Nanobody variants against a helical face of ribosomal protein bS20

This site on the small ribosomal subunit protein bS20 poses a mixed chemical problem. A tyrosine and some small side chains lie along a helix, flanked by lysines and glutamates. A binder has to cover the nonpolar surface while leaving each charged group with either water or a polar partner.

Target sequence: MANSASSRKRARQAVKRNKHNSQIRAKVRTFIKKVTYALEAGNKEQAQNCFTIMQKMLDQAVNKGLIHKNQAARKKSRLNSQIKAL

Starting nanobody (VHH): EVQLVESGGGLVKPGGSLRLSCAASGFTFSDYVMAWFRQAPGKEREFVSAIDDLSTPYYARSVKGRFTISRDNAKNSLYLQMNSLRAEDTAVYYCAAADKDTERVTERAMDYWGQGTLVTVSS

Predicted complex (target, then binder):
């Protein structure tokens, strides 16, 4: 009886966590897209502004285990180098 | 069938203004990144401006501060307000569209293209 009620609580909490994590991933993808669009436009200032936000969201996702730290580091390094070259 | 139809091109003196329009049909307009490209005679087609599905605008460095992109999702229309026009803005201007999940707004990434409208900036 306690196991059944505890199982239902864990299931509800898992659904909330999955939705929250999906929202984090979606925001990360959105700001990567915005940085890329600004880079292709050649707008260094806009790219820098979007990069700052993307960096915070990537770091959040790494801290939550949603993105591997090495993958995030490579993305940040690559985009930062492209911004510097503008 | 998908159609992008540009209008508003014409002859204008340096320092003048024009407003380009692009009427879209055949796809869910609000799900698309919309863009303007241009091609001057003898040159490659180049990016001018884009507006994503969240209405965030992007501008090529050469037009920032002079051009304003906008969209009206209710009218399935894309606009480009061009102010302080210069001779080097002379080109055929193309409306283009890409799915909102596109990773880039390059010429190669565009799914659909209009036929173009000519803008001539001349004394």
């Amino acid at each position: 009886m306690a196991n059944s009620a505890s199982s239902r609580k864990r299931a509800r909490q898992a659904v909330k966590r999955n939705k929250h994590n999906s929202q984090i991933r979606a925001k990360v993808r959105t700001f990567i897209k915005k940085v890329t669009y600004a880079l292709e436009a050649g707008n260094k200032e806009q790219a820098q502004n979007c990069f700052t936000i993307m960096q915070k969201m990537l770091d959040q996702a790494v801290n939550k285990g949603l993105i591997h730290k090495n993958q995030a580091a490579r993305k940040k390094s690559r985009l930062n180098s492209q911004i510097k070259a503008l | 069938e998908v159609q992008l139809v540009e209008s508003g091109g014409g002859l204008v003196k340096p320092g003048g203004s024009l407003r380009l329009s692009c009427a879209a049909s055949g796809f869910t307009f609000s799900d698309y990144v919309m863009a303007w490209f241009r091609q001057a005679p003898g040159k490659e087609r180049e990016f001018v401006s884009a507006i994503d599905d969240l209405s965030t605008p992007y501008y090529a460095r050469s037009v920032k501060g002079r051009f304003t992109i906008s969209r009206d999702n209710a009218k399935n229309s894309l606009y480009l307000q061009m102010n302080s026009l210069r001779a080097e803005d002379t080109a055929v201007y193309y409306c283009a569209a890409a799915d909102k999940d596109t990773e880039r707004v390059t010429e190669r990434a565009m799914d659909y293209w209009g036929q173009g409208t000519l803008v001539t900036v001349s004394s």

All structures and outcomes here are inferred from computation, and none is measured. Numbering runs sequentially along each chain, without an antibody scheme. Each trial edits the best design so far, called the parent.

In the starting model, binder V33, D52, Y58, T102 and V105 surround target Y37. Binder D52 and T56 engage target K34, binder D53 and K100 engage target K33, and binder R104, V105 and T106 gather around target E40. Framework residues F47, R61 and K64 reach target A41, G42 and E45, respectively.

Trial 1 is T102I in CDR3, and its predicted effect on affinity is detrimental. The parent's threonine rests against target Y37 and shares a backbone hydrogen bond with it. Isoleucine replaces the hydroxyl with a larger nonpolar group, so either bulk or lost polarity could matter. The variant has no reliable pose to settle which.

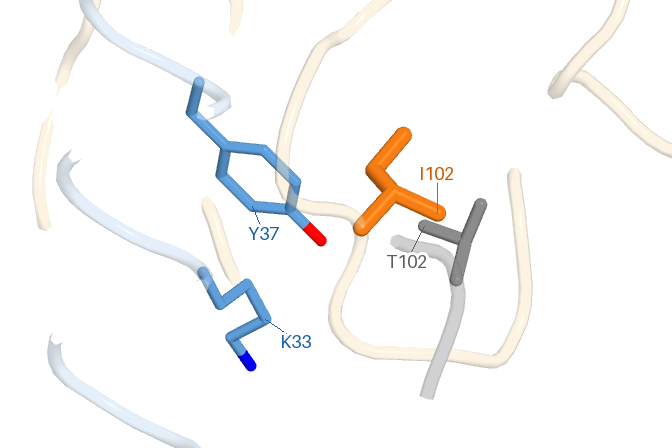
T102I is overlaid on the parent's pose near target K33 and Y37, with the old side chain gray, the new one orange and target residues blue. In every panel, a dashed line is a polar contact in that particular model; the description keeps to bonds found in a majority of the models.

Trial 2, R104Q, likely disfavors complex formation. This CDR3 arginine lies against target E40 and forms a salt bridge with it. Glutamine is shorter and neutral, and the variant cannot be placed with confidence. It may give up the ion pair without supplying a useful replacement.

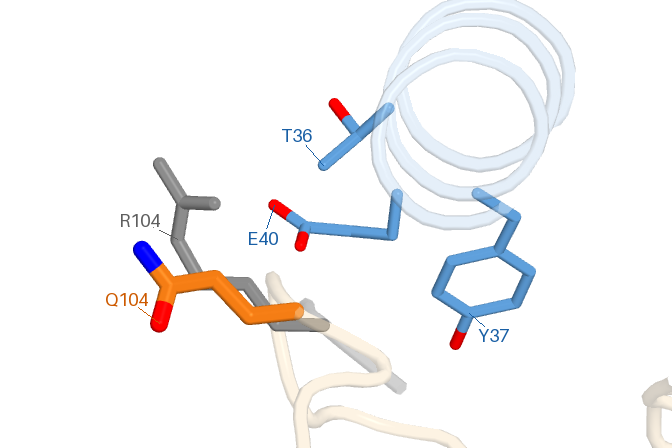
R104Q is shown with target T36, Y37 and E40.

Trial 3 makes Y58N in CDR2, and predicted binding strength is lower than for the parent. The tyrosine spans target K34, Y37, A38 and Q46. A small amide probably cannot cover that much surface, though the variant's placement is too uncertain to show its contacts.

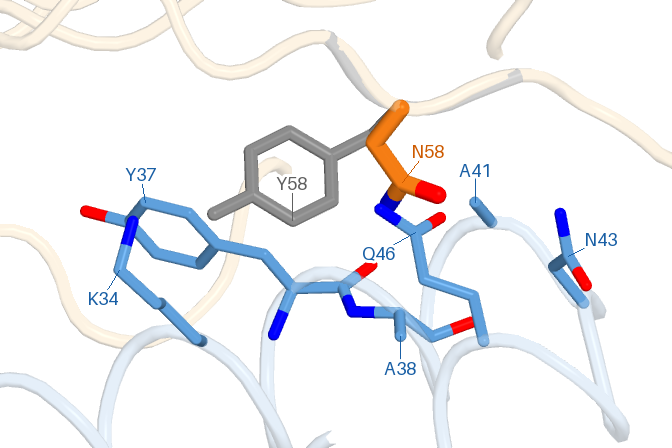
Y58N is overlaid on the parent's pose beside target K34, Y37, A38, A41, N43 and Q46.

Trial 4 is R104H, and the expected effect on affinity is strongly beneficial. Histidine still lies against target E40, with a hydrogen bond replacing the salt bridge. Next door, binder V105 gains a backbone hydrogen bond to the same glutamate. The compact ring may let the loop settle more snugly than arginine does. An exposed salt bridge competes with water, so a well-placed hydrogen bond can be a good trade. R104H is carried forward.

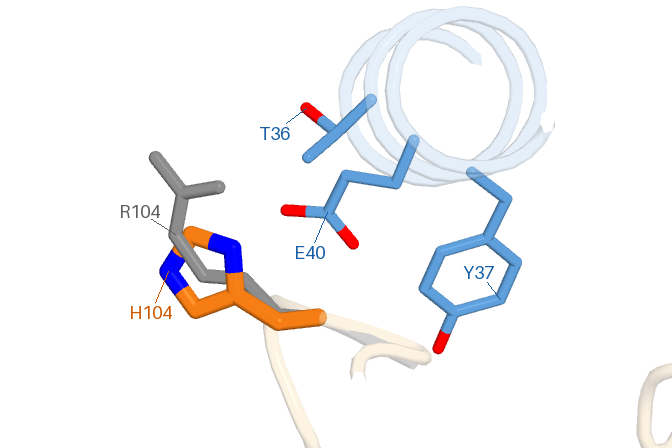
R104H is shown with target T36, Y37 and E40.

Trial 5, Y59N in CDR2, is predicted to favor complex formation. The tyrosine only grazes target A41, N43 and Q46, and asparagine grazes just the first two. No new interaction appears, so the contacts do not explain the gain. The parent now carries Y59N/R104H.

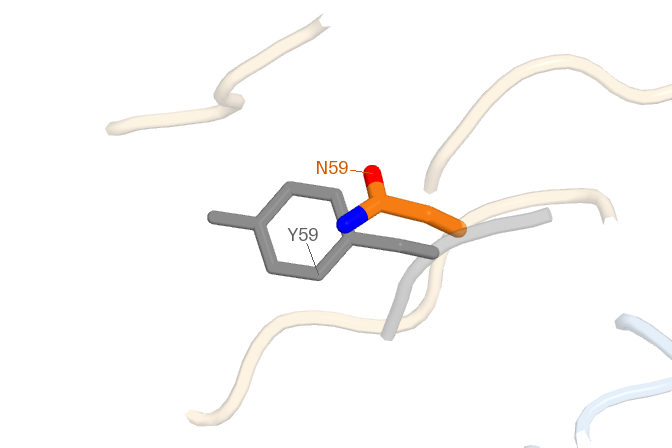
Y59N is shown with no target residue near enough to draw.

Trial 6 combines V33L/T102Y, and modelled binding strength is far lower than for the parent. Binder V33 in CDR1 and T102 in CDR3 both touch target Y37, and the variant has no dependable pose. Enlarging both may crowd that ring, but neither edit can be blamed individually.

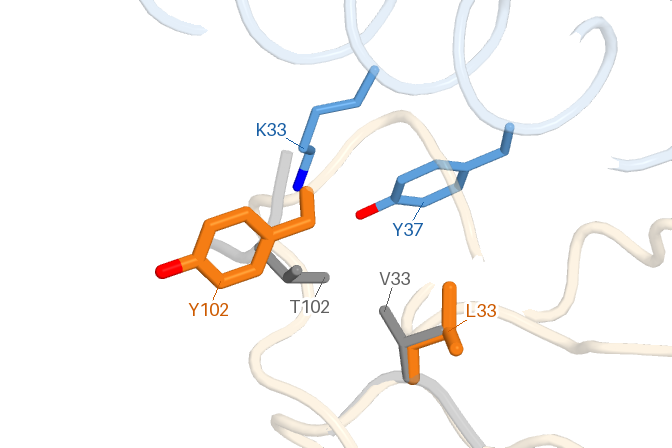
V33L/T102Y is overlaid on the parent's pose near target K33 and Y37.

Trial 7 is V105H, and its computed effect on affinity is severely detrimental. Valine sets a nonpolar side chain against target Y37 and has a backbone hydrogen bond to target E40. With histidine, no convincing complex emerges. A polar, flat ring probably fits poorly in a space suited to a branched hydrocarbon.

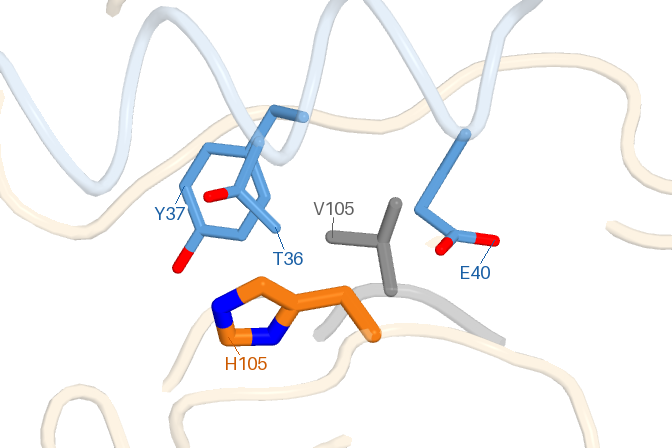
V105H is shown with target T36, Y37 and E40.

Trial 8, H104M, is expected to strongly disfavor complex formation. Methionine can supply packing, but its side chain cannot donate the hydrogen bond that histidine makes to target E40. That loss is a plausible cause, although the variant's pose is too doubtful to confirm it.

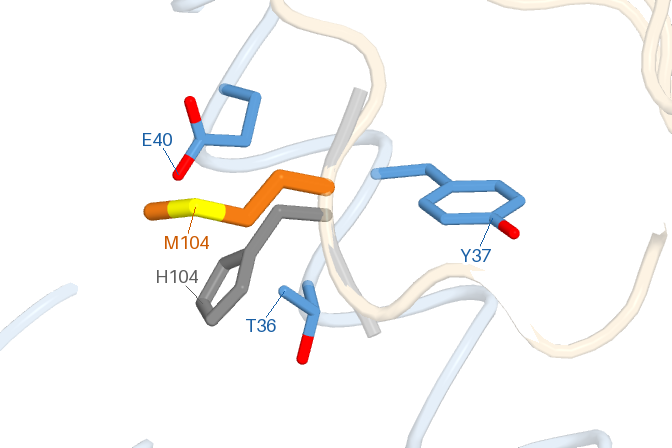
H104M is shown with target T36, Y37 and E40.

Trial 9 makes K100R/T106S in CDR3, and predicted binding strength is about level with the parent. Arginine keeps the backbone hydrogen bond to target K33, while serine only brushes target E40, where threonine sits firmly. Both edits preserve the side chain's general chemistry, and the pair seems tolerated. Neither is kept.

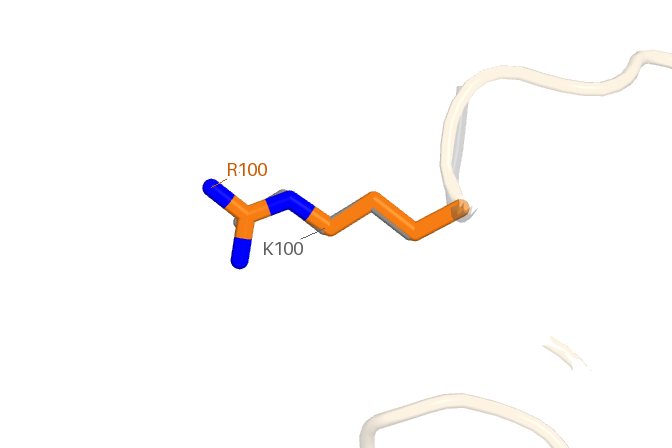
K100R is shown with no target residue near enough to draw.

Trial 10 is V33F/H104K, with a strongly detrimental predicted effect on affinity. Phenylalanine reaches target T30, K33 and K34 as well as Y37, but lysine loses the histidine's steady hold on target E40, and the pose shifts. Binder F47 gains contact with target E40, binder A50 meets target Y37, and binder D52 moves its packing from target Y37 to K34. The hydrogen bonds from binder T56 to target K34 and from binder K100 to target K33 disappear. The added packing apparently fails to repay the lost polar contacts, though the two edits cannot be separated.

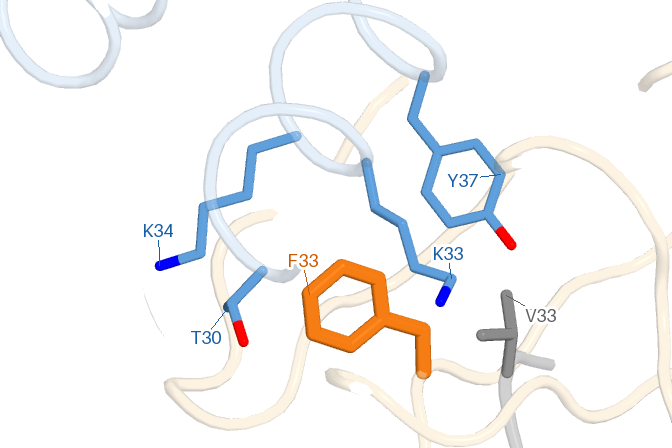
V33F is shown with target T30, K33, K34 and Y37.

Trial 11, D53W/V105I, is predicted to favor complex formation. Binder D53 in CDR2 pairs with target K33 in the starting design but has no stable contact in this parent. Tryptophan lies against target T30 and Y37, while binder D52 loses its contact with that tyrosine. Isoleucine retains valine's packing against target Y37 and its backbone hydrogen bond to target E40. The broad indole surface is a tempting explanation, but neither edit is tested alone. Both join the parent.

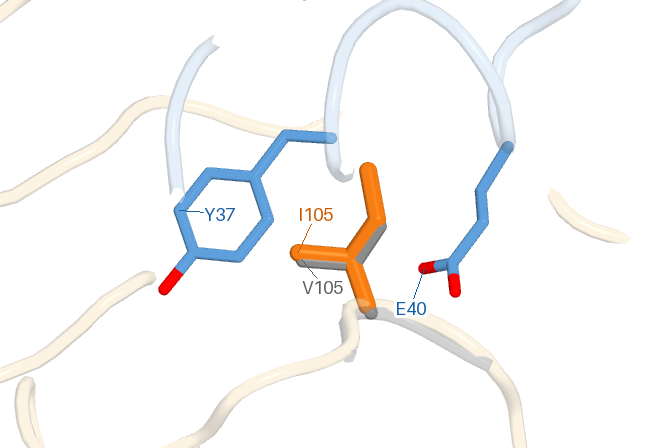
V105I is shown with target Y37 and E40.

Trial 12 repeats T102I on the updated parent, and computed binding strength is far lower. The threonine's packing and backbone hydrogen bond with target Y37 are gone, isoleucine finds no lasting contact, and the nanobody sits differently. This edit fares poorly in two backgrounds, which suggests a local constraint.

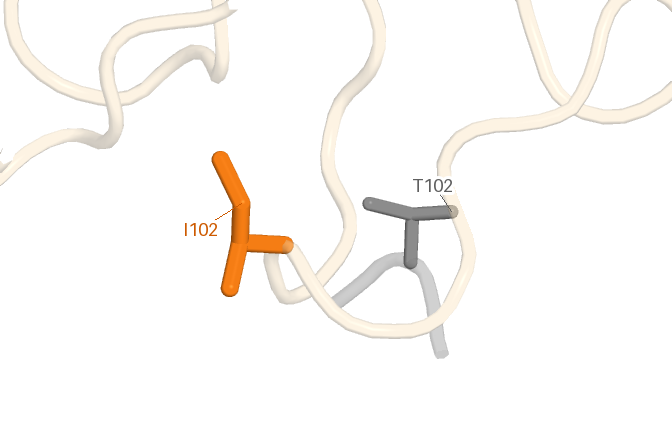
T102I is shown with the two binders superposed and no target residue near enough to draw.

Trial 13 is L54E in CDR2, with essentially no effect on affinity expected. Leucine skims target T30 and K34, whereas glutamate forms a salt bridge with that lysine. The cost of desolvating and ordering the charged groups may cancel the attraction, especially as binder D52 already pairs with target K34. The parent keeps leucine.

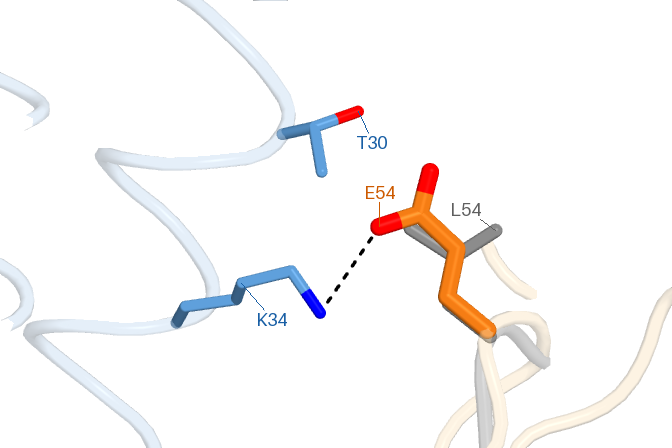
L54E is shown with target T30 and K34.

Trial 14, T102V, likely disfavors complex formation. Valine keeps the backbone hydrogen bond to target Y37 but no longer nestles against it. Further along CDR3, binder H104 gains packing with target T36 and binder I105 with target E40, while binder T106 loses its own with that glutamate. Valine is nearly threonine's shape, with a methyl in place of the hydroxyl, so the hydroxyl may help set the loop's conformation.

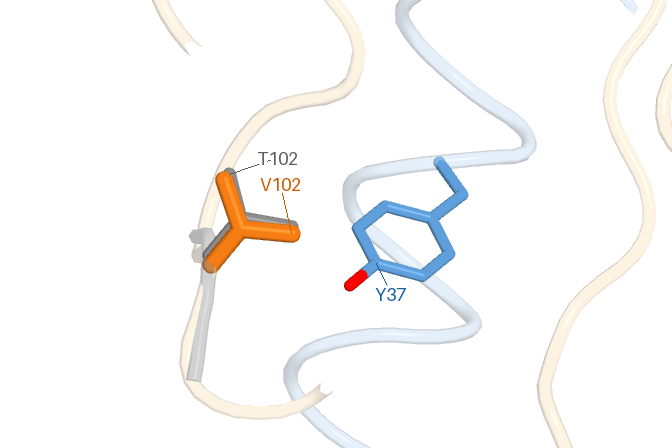
T102V is shown with target Y37.

Trial 15 makes K100Q, and predicted binding strength falls far below the parent's. The backbone hydrogen bond to target K33 is lost, glutamine makes no consistent contact, and the binder adopts another pose. Since arginine is tolerated in trial 9, positive charge here may support the loop or its orientation. The contacts do not show how.

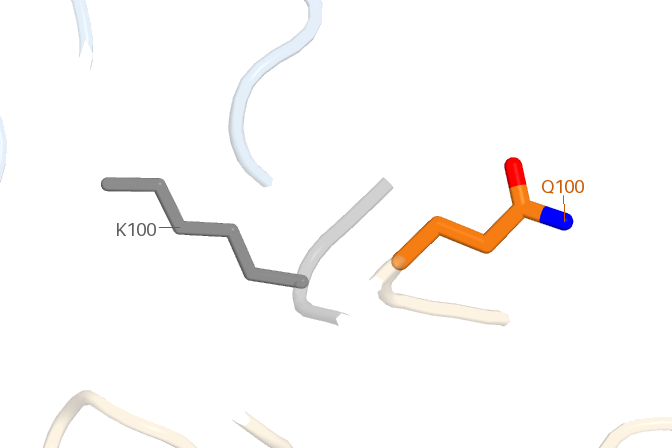
K100Q is shown with the two binders superposed and no target residue near enough to draw.

Trial 16 is T106A, and no appreciable effect on affinity is expected. Threonine's packing against target E40 gives way to a backbone hydrogen bond with the same residue. Together with the serine in trial 9, this suggests that several small side chains will do. The edit is not retained.

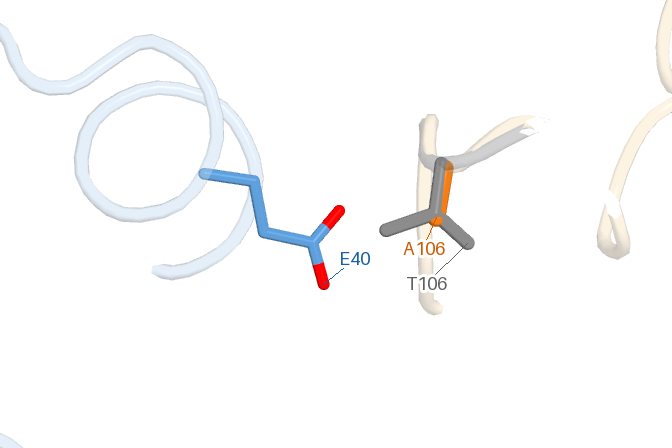
T106A is shown with target E40.

Trial 17, V33K, is predicted to heavily disfavor complex formation. The parent's valine makes a nonpolar contact with target Y37, and the variant has no trustworthy placement. Lysine adds length and a charge that is costly to bury, close to the target's own lysines. Any of these could contribute.

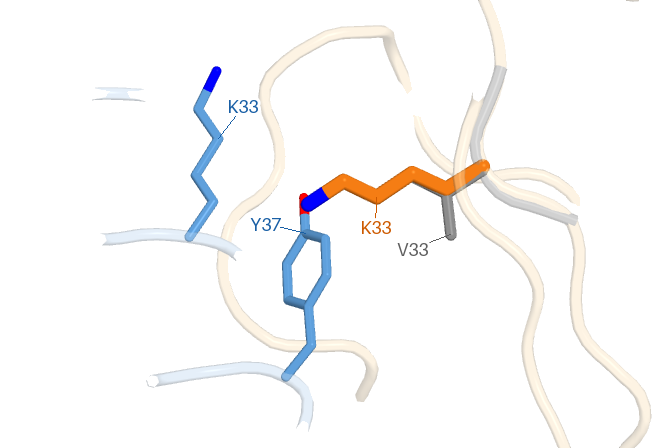
Binder V33K is overlaid on the parent's pose near target K33 and Y37.

Trial 18 makes N59T, and modelled binding strength is roughly level with the parent. Both side chains make only glancing contact with target A41, so there is apparently little to choose between two small polar residues at this edge. Asparagine stays.

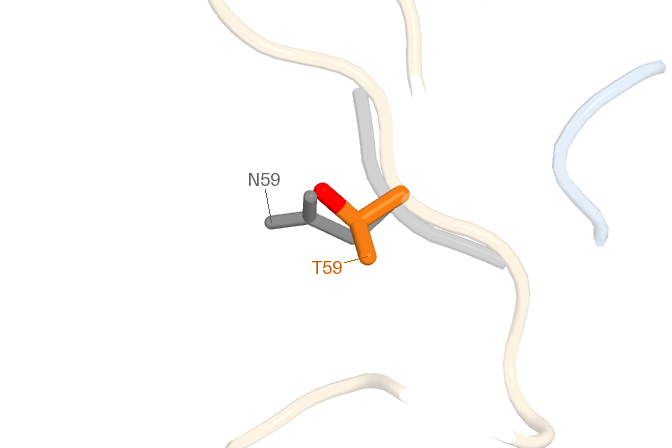
N59T is shown with no target residue near enough to draw.

Trial 19 is Y58H, and its expected effect on affinity is strongly detrimental. The tyrosine covers target K34, Y37, A38 and Q46, while the histidine variant yields no well-defined complex. With asparagine also disfavored, this position probably needs the reach and surface of a large ring, and aromaticity alone seems insufficient.

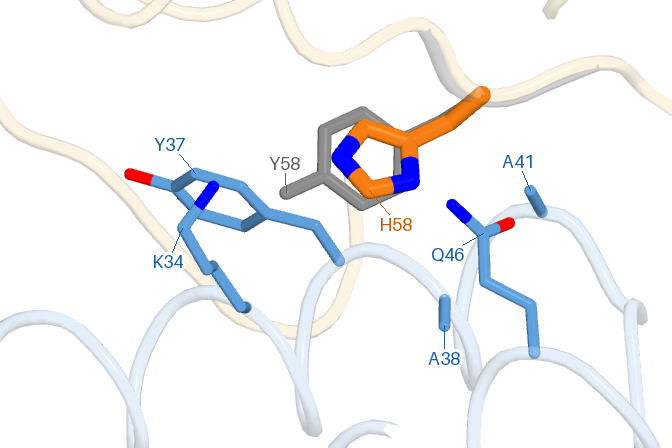
Y58H is overlaid on the parent's pose beside target K34, Y37, A38, A41 and Q46.

The best design overall is D53W/Y59N/R104H/V105I. Its interface is modelled with confidence, and it is predicted to bind far better than the start.

Final sequence: EVQLVESGGGLVKPGGSLRLSCAASGFTFSDYVMAWFRQAPGKEREFVSAIDWLSTPYNARSVKGRFTISRDNAKNSLYLQMNSLRAEDTAVYYCAAADKDTEHITERAMDYWGQGTLVTVSS

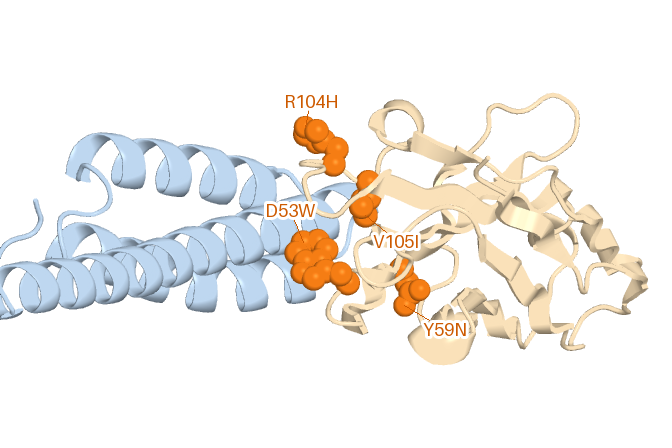
The whole final complex is shown with the target pale blue, the binder pale orange and the side chains changed by D53W/Y59N/R104H/V105I as orange spheres.

The predictions favor a binder that encloses target Y37 with closely fitted side chains: a compact valine at binder position 33, tyrosine at 58, threonine at 102 and a branched hydrocarbon at 105, with W53 and I105 favored as a pair. At target E40 they favor histidine at binder position 104, backed by a backbone hydrogen bond from 105. Around this core, binder D52 and T56 hold target K34, binder P57 meets target Q46, and binder F47 covers target A41. Binder position 100, which contacts target K33, appears to want a positive side chain.

There is more freedom at binder positions 54, 59 and 106, though a small polar residue is preferred to tyrosine at 59. The predictions argue against shrinking binder Y58, replacing T102 with a nonpolar residue, putting charge at 33 or a polar ring at 105, and removing the hydrogen bond donor at 104. Extra bulk at binder position 33 is also suspect, although leucine and phenylalanine appear only alongside other edits. Avoid choosing an edit just because it adds a salt bridge or more contacts, since neither guarantees better predicted binding here.